Scientist: The target is a Halomonas SCP-2 family sterol carrier protein: MTPSTLDKLQTRFDAQAASGMDEVFQFHFSDANSHYLVVKDGSLAVEEGEHDAPSVTLKMSTDTLKGVMNGEINGMTAFMTGKLKATGNVMLATKLGSLFPVG

The starting design is a 93-residue minibinder: SSEEARKKAEENRERLRKFLRIMRELIKEIRKKLREEKKGKVERKEVDKDISQFENDMKEGLKVARKKGIIDDEQYHRLRNYFRGIIRKLRAQ

Predicted structure:
Amino acid sequence: MTPSTLDKLQTRFDAQAASGMDEVFQFHFSDANSHYLVVKDGSLAVEEGEHDAPSVTLKMSTDTLKGVMNGEINGMTAFMTGKLKATGNVMLATKLGSLFPVG
Amino acid sequence: SSEEARKKAEENRERLRKFLRIMRELIKEIRKKLREEKKGKVERKEVDKDISQFENDMKEGLKVARKKGIIDDEQYHRLRNYFRGIIRKLRAQ
């Protein structure tokens, strides 16, 4: 992901939707360096690299991430078509839209 | 090849199992939020929003599963009707 993509994650983050959460979302991209998100008590940290104990690991292209984050692709559709693969607590993949709402 | 077809069929079955597990967990979360709404800690419109999102995710997941041949038309209608029944009960509470 580019720096502007990371800035959009911080800007779009909905702290209220993250209330009571304590989760780590590990992203493995087909076309960019890995990143993980630490979502805890309404706060977001975005880090490059691999986390030791992620709650969920999500594999996708950066285009798929943009599509899901922008509401252009339904996350369940991306999962069922194989554009998004998930291991661990896969239910968390459905939370991305509410955590990073469009506009 | 037949090996590629078998591997894809297994991946599709696993994807369906994960989808159904996700649906079950979302129902549990909605029921928990309904209990909080009864206590006055959550507004009803927040619960209704979650129910509507669950319905959309259910519809999209089942539509793709049918299109990809993971479930046939009979299974599609059974699962859709099953989840619609749950949605109706959740909305009535």

How does it sit?

Colleague: Its first helix lays Phe19, Ile22 and Leu26 on a hydrophobic patch formed by target Met76, Met80, Val90 and Met91. Its second helix reaches target Asn74, Thr77 and Thr81. These structures are computed rather than measured, and so is each edit's effect, inferred from a model's assessment of the interface.

Scientist: Is the binder improved by R15S, R21H and G61W?

Colleague: It appears not; predicted binding worsens sharply, with no reliable pose. Arg15 originally rests on target Phe79 and Met80, which serine may be too short to reach. Tryptophan could also crowd target Met76 and Met80, though neither cause is isolated.

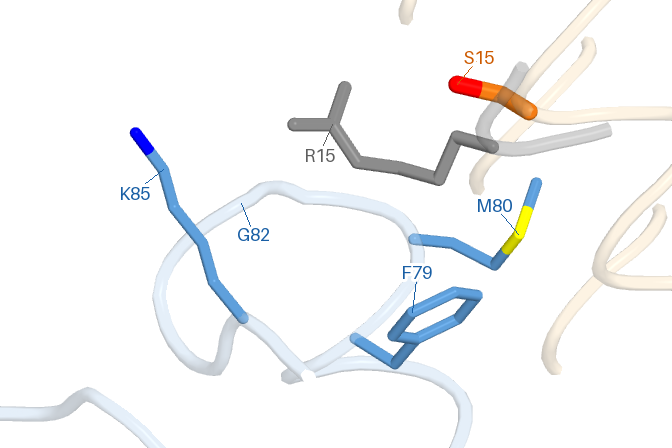
R15S overlaid on the earlier pose near target Phe79 and Met80, with the old side chain gray, the new orange and target residues blue. The close-ups each come from a single predicted structure, whose polar contacts are dashed; the discussion ignores those that don't recur across predictions.

Scientist: Should I expect R15I with F19D to leave binding intact, or change it?

Colleague: Expect a change, much for the worse. The model cannot place this mutant. Phe19 normally covers target Met76 and Met80, and burying a charge there is probably costly, though losing Arg15 may contribute.

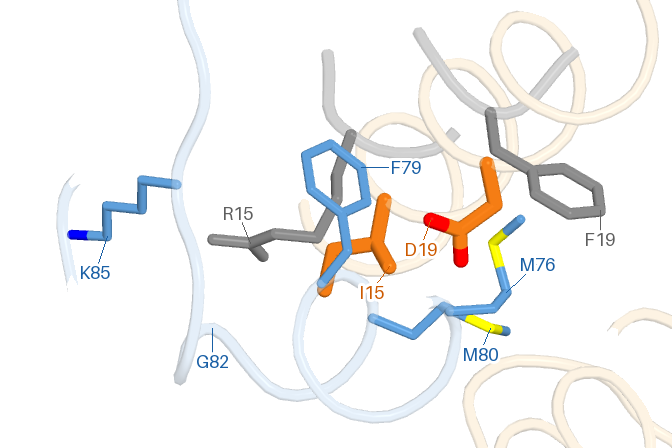
R15I and F19D beside target Met76, Phe79 and Met80.

Scientist: Do I22L and L26I weaken or strengthen the grip?

Colleague: Neither; the predicted grip is essentially unchanged. Leu22 trades target Met76 for Phe79 while keeping Val90 and Met91, and Ile26 only grazes Met91. Some contacts elsewhere lapse, but the patch seems to tolerate similar hydrophobic shapes.

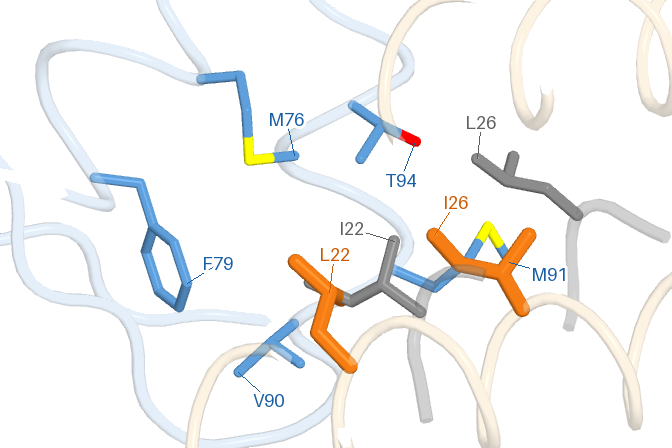
I22L and L26I among target Met76, Phe79, Val90 and Met91.

Scientist: Do R15H, F19A and R21H improve it?

Colleague: Apparently not; predicted binding falls steeply, and no dependable pose emerges. Alanine would leave a gap where Phe19 covers the target's methionines, although the histidines may share the blame.

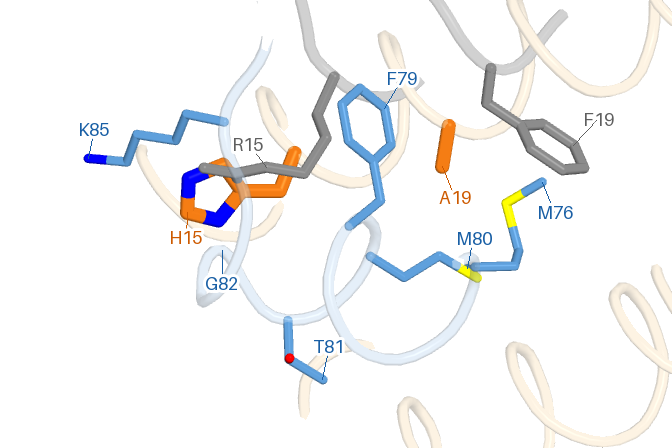
R15H and F19A near target Met76, Phe79 and Met80.

Scientist: Should R21E with N56S preserve binding or alter it?

Colleague: The model has it intact. Glu21 gives up a glancing contact with target Val90, and Ser56 brushes target Asn74 as asparagine does. Both positions look peripheral.

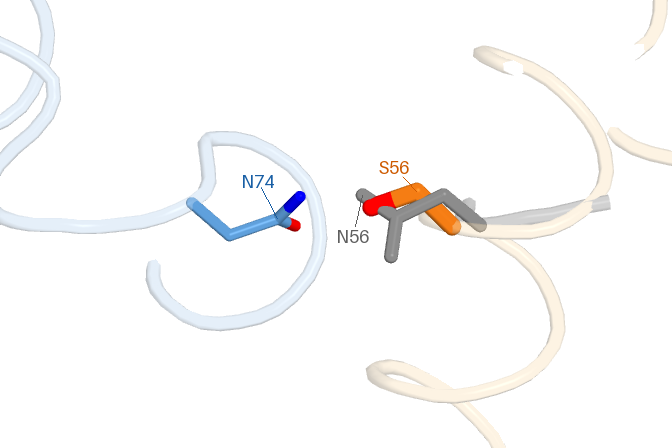
N56S beside target Asn74.

Scientist: Do F19L, Q53K and K68E loosen or tighten the hold?

Colleague: They loosen it, in the prediction. Leu19 still meets target Met76 and Met80, perhaps less fully than a ring. Lys53 drifts from target Asn74, Glu68 from Met80, and the binder's Glu60 loses its hydrogen bond to target Thr77, so the cause is unclear.

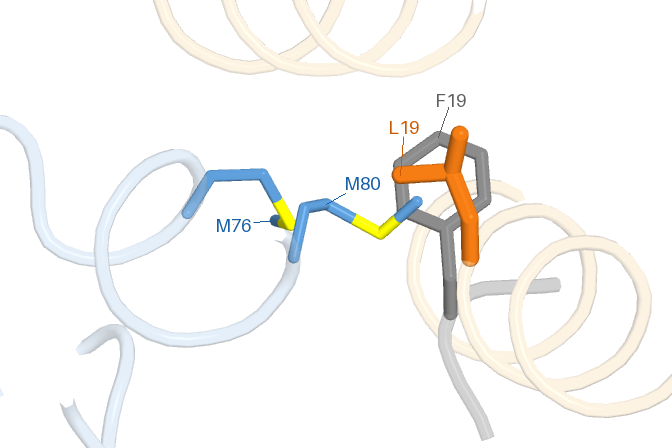
F19L against target Met76 and Met80.

Scientist: Is the binder better with V64K and K68M?

Colleague: It appears not; modelled binding worsens. Lys64 keeps valine's partners, target Thr77, Met80 and Thr81, and Met68 settles more firmly on the latter two. However, the binder's Ile22 leaves target Met76. Lysine's charge may suit this partly buried spot poorly.

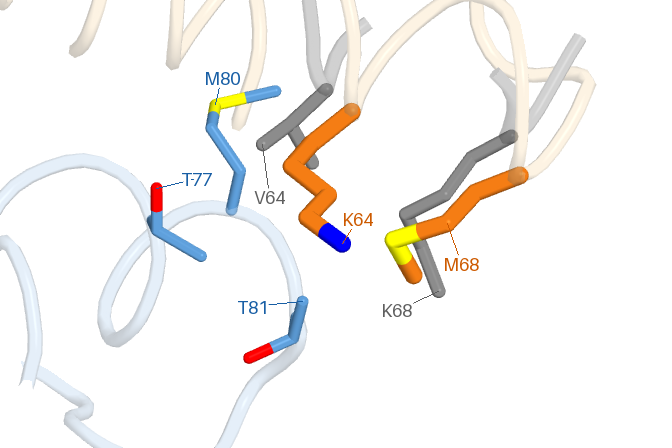
V64K and K68M beside target Thr77, Met80 and Thr81.

Scientist: Would N56M, D57E and A65K leave binding alone, or change it?

Colleague: They should change it, greatly for the worse, leaving no trustworthy pose. In the baseline, Asp57 hydrogen-bonds to target Asn74 and lies against Met76. Glutamate may fit awkwardly there, or Lys65 may crowd target Met80.

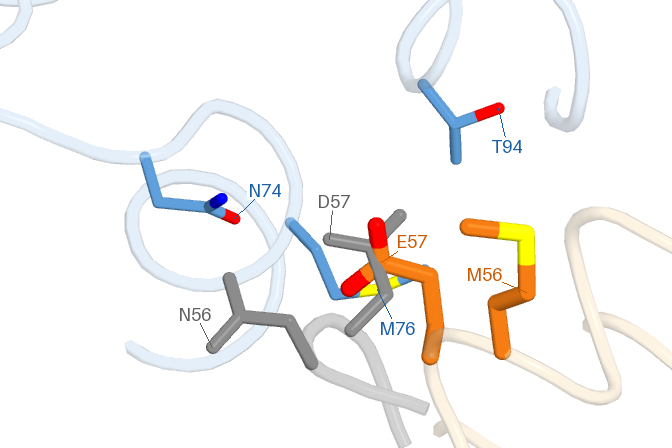
D57E and N56M near target Asn74, Met76 and Thr94.

Scientist: Do K18E and F19Q weaken or strengthen it?

Colleague: They weaken the predicted grip severely, and the pose becomes uncertain. Lys18 lies on target Phe79 and donates a hydrogen bond to the Ala86 backbone, a bond glutamate cannot supply. Gln19 also brings a polar group to the hydrophobic patch.

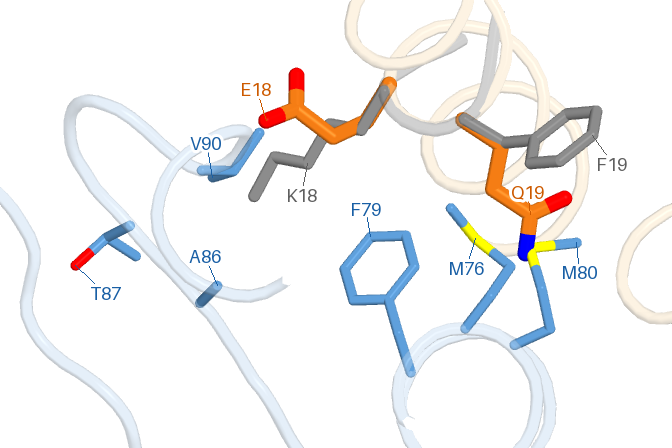
K18E and F19Q overlaid on the earlier pose near target Met76, Phe79, Met80 and Ala86.

Scientist: Is F19Q with D57Q an improvement?

Colleague: It appears not; predicted binding is far worse. Gln19 still reaches target Met76 and Met80, but Gln57 leaves Asn74 and Met76 for Thr94. The binder shifts, gaining contacts at target Asn89 and Val90 while Lys18 and Glu60 lose some of theirs. Every mutant lacking Phe19 so far fares worse, suggesting the ring matters, though it never changes alone.

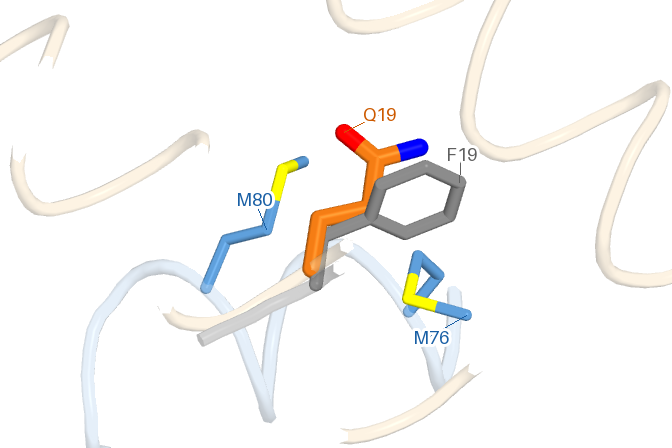
F19Q by target Met76 and Met80, with the old binder overlaid on the new pose.

Scientist: Should I expect R21Q, E25G and K45Y to maintain binding or change it?

Colleague: Expect a change for the better, making this mutant the baseline. Gln21 and Gly25 skim target Val90 and Met91 just as their predecessors do, and Tyr45 stays clear, so contacts don't explain the gain. Removing charges beside a hydrophobic surface might help.

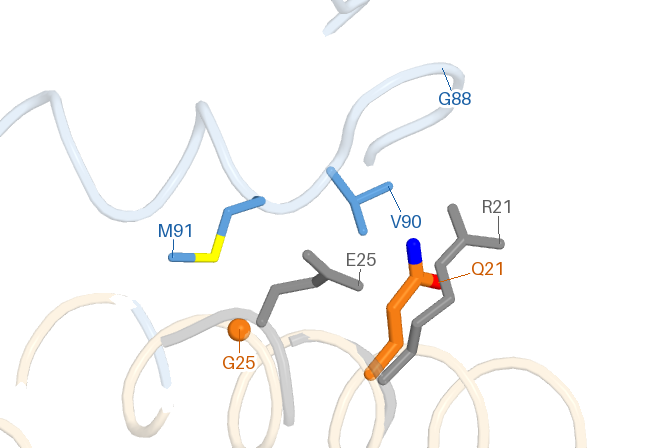
R21Q and E25G near target Val90 and Met91.

Scientist: Do I22P and M23F slacken or firm up the grip?

Colleague: The predicted grip slackens drastically, with no convincing pose. Proline probably disrupts the helix just where Ile22 meets target Met76, Val90 and Met91. The bulkier Phe23 might also interfere.

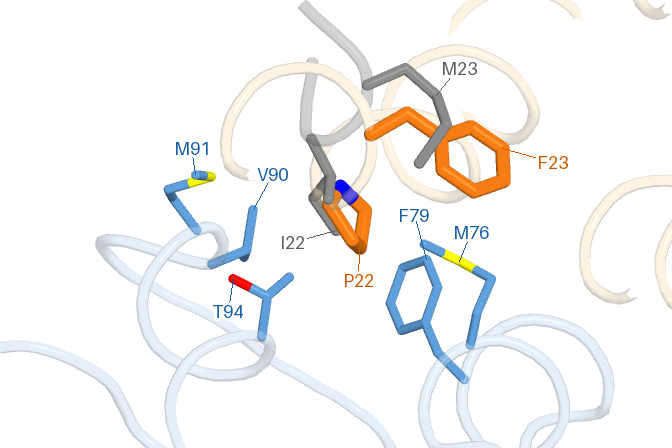
I22P and M23F overlaid on the earlier pose near target Met76, Val90 and Met91.

Scientist: Is the baseline improved by L16F, E46L and N56G?

Colleague: It appears not; predicted binding barely moves. Phe16 newly brushes target Met80, Gly56 loses a faint contact with target Asn74, and Leu46 remains away from the interface.

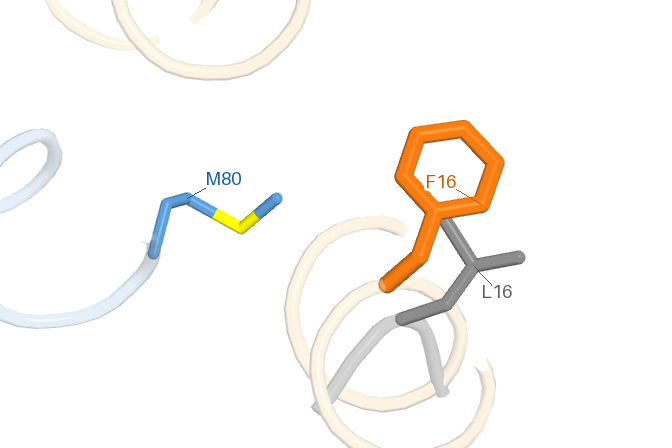
L16F beside target Met80.

Scientist: Would E43P, Q53I and K68R keep binding as it is, or shift it?

Colleague: It should stay about the same. Arg68 rests on target Thr81 as lysine does, and Ile53 gives up only a light touch on target Asn74. Pro43 sits in a binder loop clear of the target, where proline is more easily accommodated.

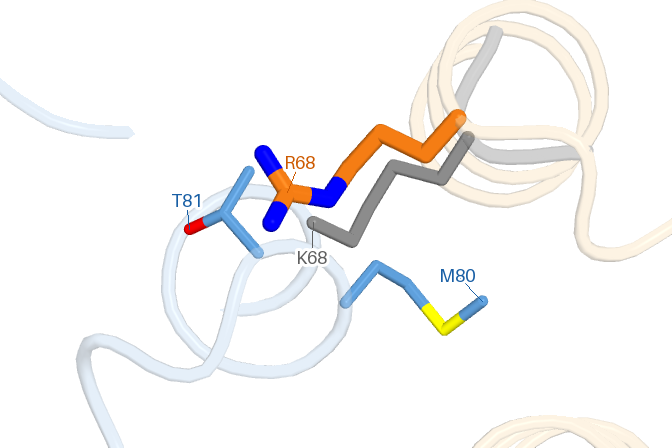
K68R near target Met80 and Thr81.

Scientist: Do E29S, D57S and G61R weaken or strengthen the hold?

Colleague: They weaken it greatly in the model, which finds no reliable pose. Ser29 cannot form Glu29's salt bridge with target Lys95, and Ser57 offers Met76 little surface. Both mutants enlarging Gly61 fare badly, hinting at little room beside the target's methionines.

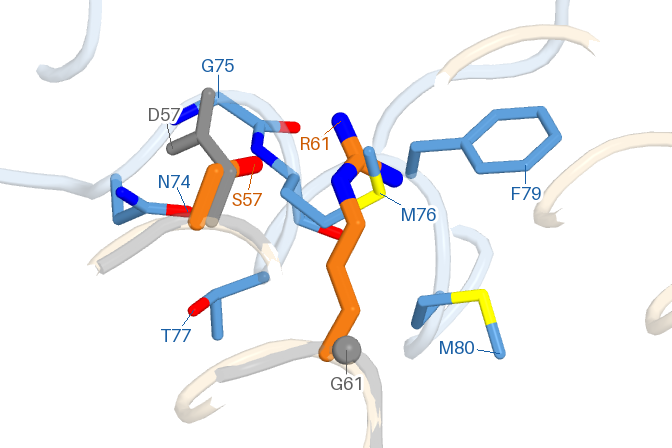
D57S and G61R overlaid on the earlier pose near target Asn74, Met76 and Met80.

Scientist: Do Q53I and D57F make a better binder?

Colleague: It appears not; predicted binding declines. Phe57 keeps target Met76 and adds Thr94, but forfeits aspartate's hydrogen bond to Asn74. The binder's Asn56 takes over that bond, while Ile53 makes no lasting contact.

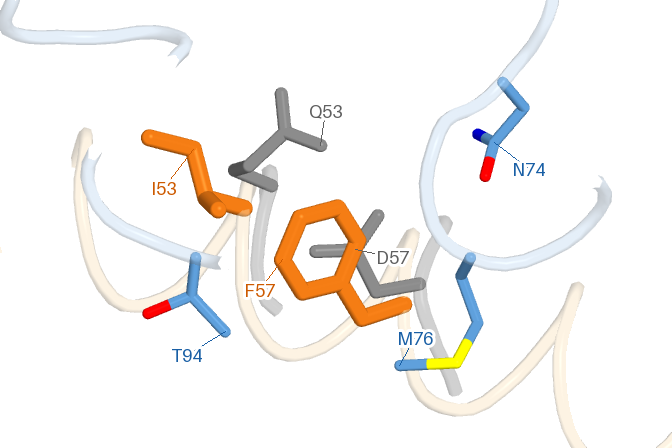
D57F and Q53I near target Asn74, Met76 and Thr94.

Scientist: Should L16F with D57F leave binding intact, or change it?

Colleague: The prediction changes for the better, and this becomes the baseline. Phe57 again lies on target Met76 and Thr94, and Phe16 grazes Met80. Now the binder's Gln53 hydrogen-bonds to the backbone of target Thr94, and its Arg15 bonds to the Met80 backbone and meets Gly82. Isoleucine's side chain cannot make Gln53's bond, which may explain the previous mutant, though Phe16 differs too.

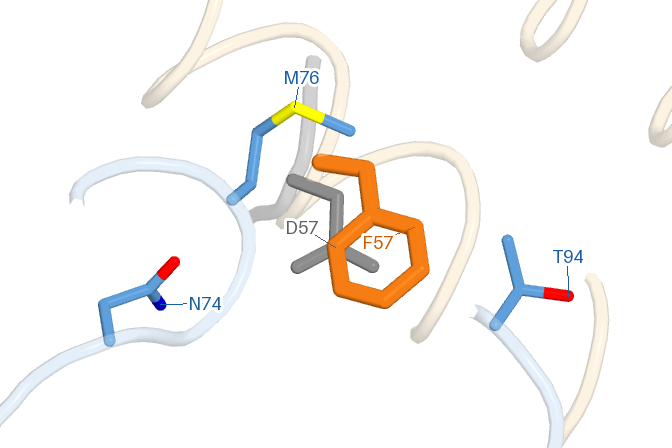
D57F among target Asn74, Met76 and Thr94.

Scientist: Do K8E, K49R and E60A weaken or strengthen the grip?

Colleague: They strengthen the predicted grip, so all are carried forward. Ala60 stays against target Asn74 and Met76 but loses glutamate's hydrogen bond to Thr77. The binder's Arg15 and Asn56 also lose hydrogen bonds, and Glu8 and Arg49 stay off the target. Contacts don't account for the gain; perhaps alanine avoids partly burying a charge.

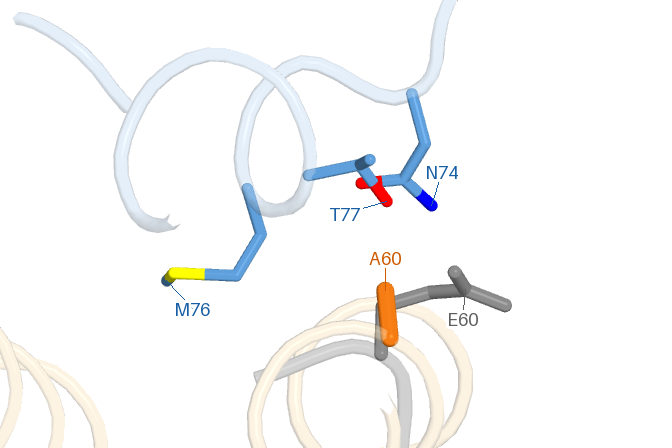
E60A beside target Asn74, Met76 and Thr77.

Scientist: Is the binder improved by N56G, K68R and R80Y?

Colleague: It appears not; predicted binding holds level. Gly56's backbone now hydrogen-bonds to target Asn74, and Arg68 adds a bond to the target Thr81 backbone, while the binder's Tyr80 makes no steady contact. Such edge bonds may merely replace bonds to water.

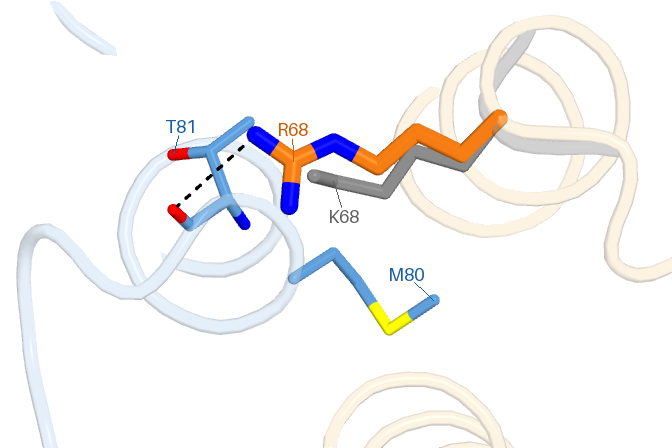
K68R beside target Met80 and Thr81.

Scientist: Which design is best overall?

Colleague: The one carrying K8E, L16F, R21Q, E25G, K45Y, K49R, D57F and E60A. It has a confidently modelled interface and is predicted to bind far better than the start: SSEEARKEAEENRERFRKFLQIMRGLIKEIRKKLREEKKGKVERYEVDRDISQFENFMKAGLKVARKKGIIDDEQYHRLRNYFRGIIRKLRAQ

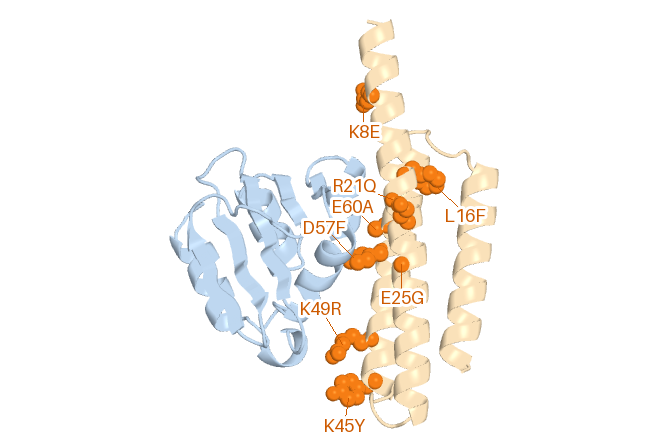
The final complex, target pale blue and binder pale orange, with side chains differing from the start as orange spheres.

Scientist: What does this target want from a binder?

Colleague: The predictions favor hydrophobic cover for target Met76, Met80, Val90 and Met91. On the binder, that means Phe19, branched hydrophobic residues at 22 and 26, and Val64. Phe57 is favored in the company of Gln53 and Phe16, with small residues at 60 and 61.

Around that core, they favor keeping the binder's Arg15 on target Met80, Lys18 at the Ala86 backbone and Glu29 paired with Lys95. Binder positions 21 and 56 look more forgiving. Avoid small or polar residues at 19, proline at 22, bulk at 61 and lysine at 64, remembering that each of these lessons comes from edits made in combination.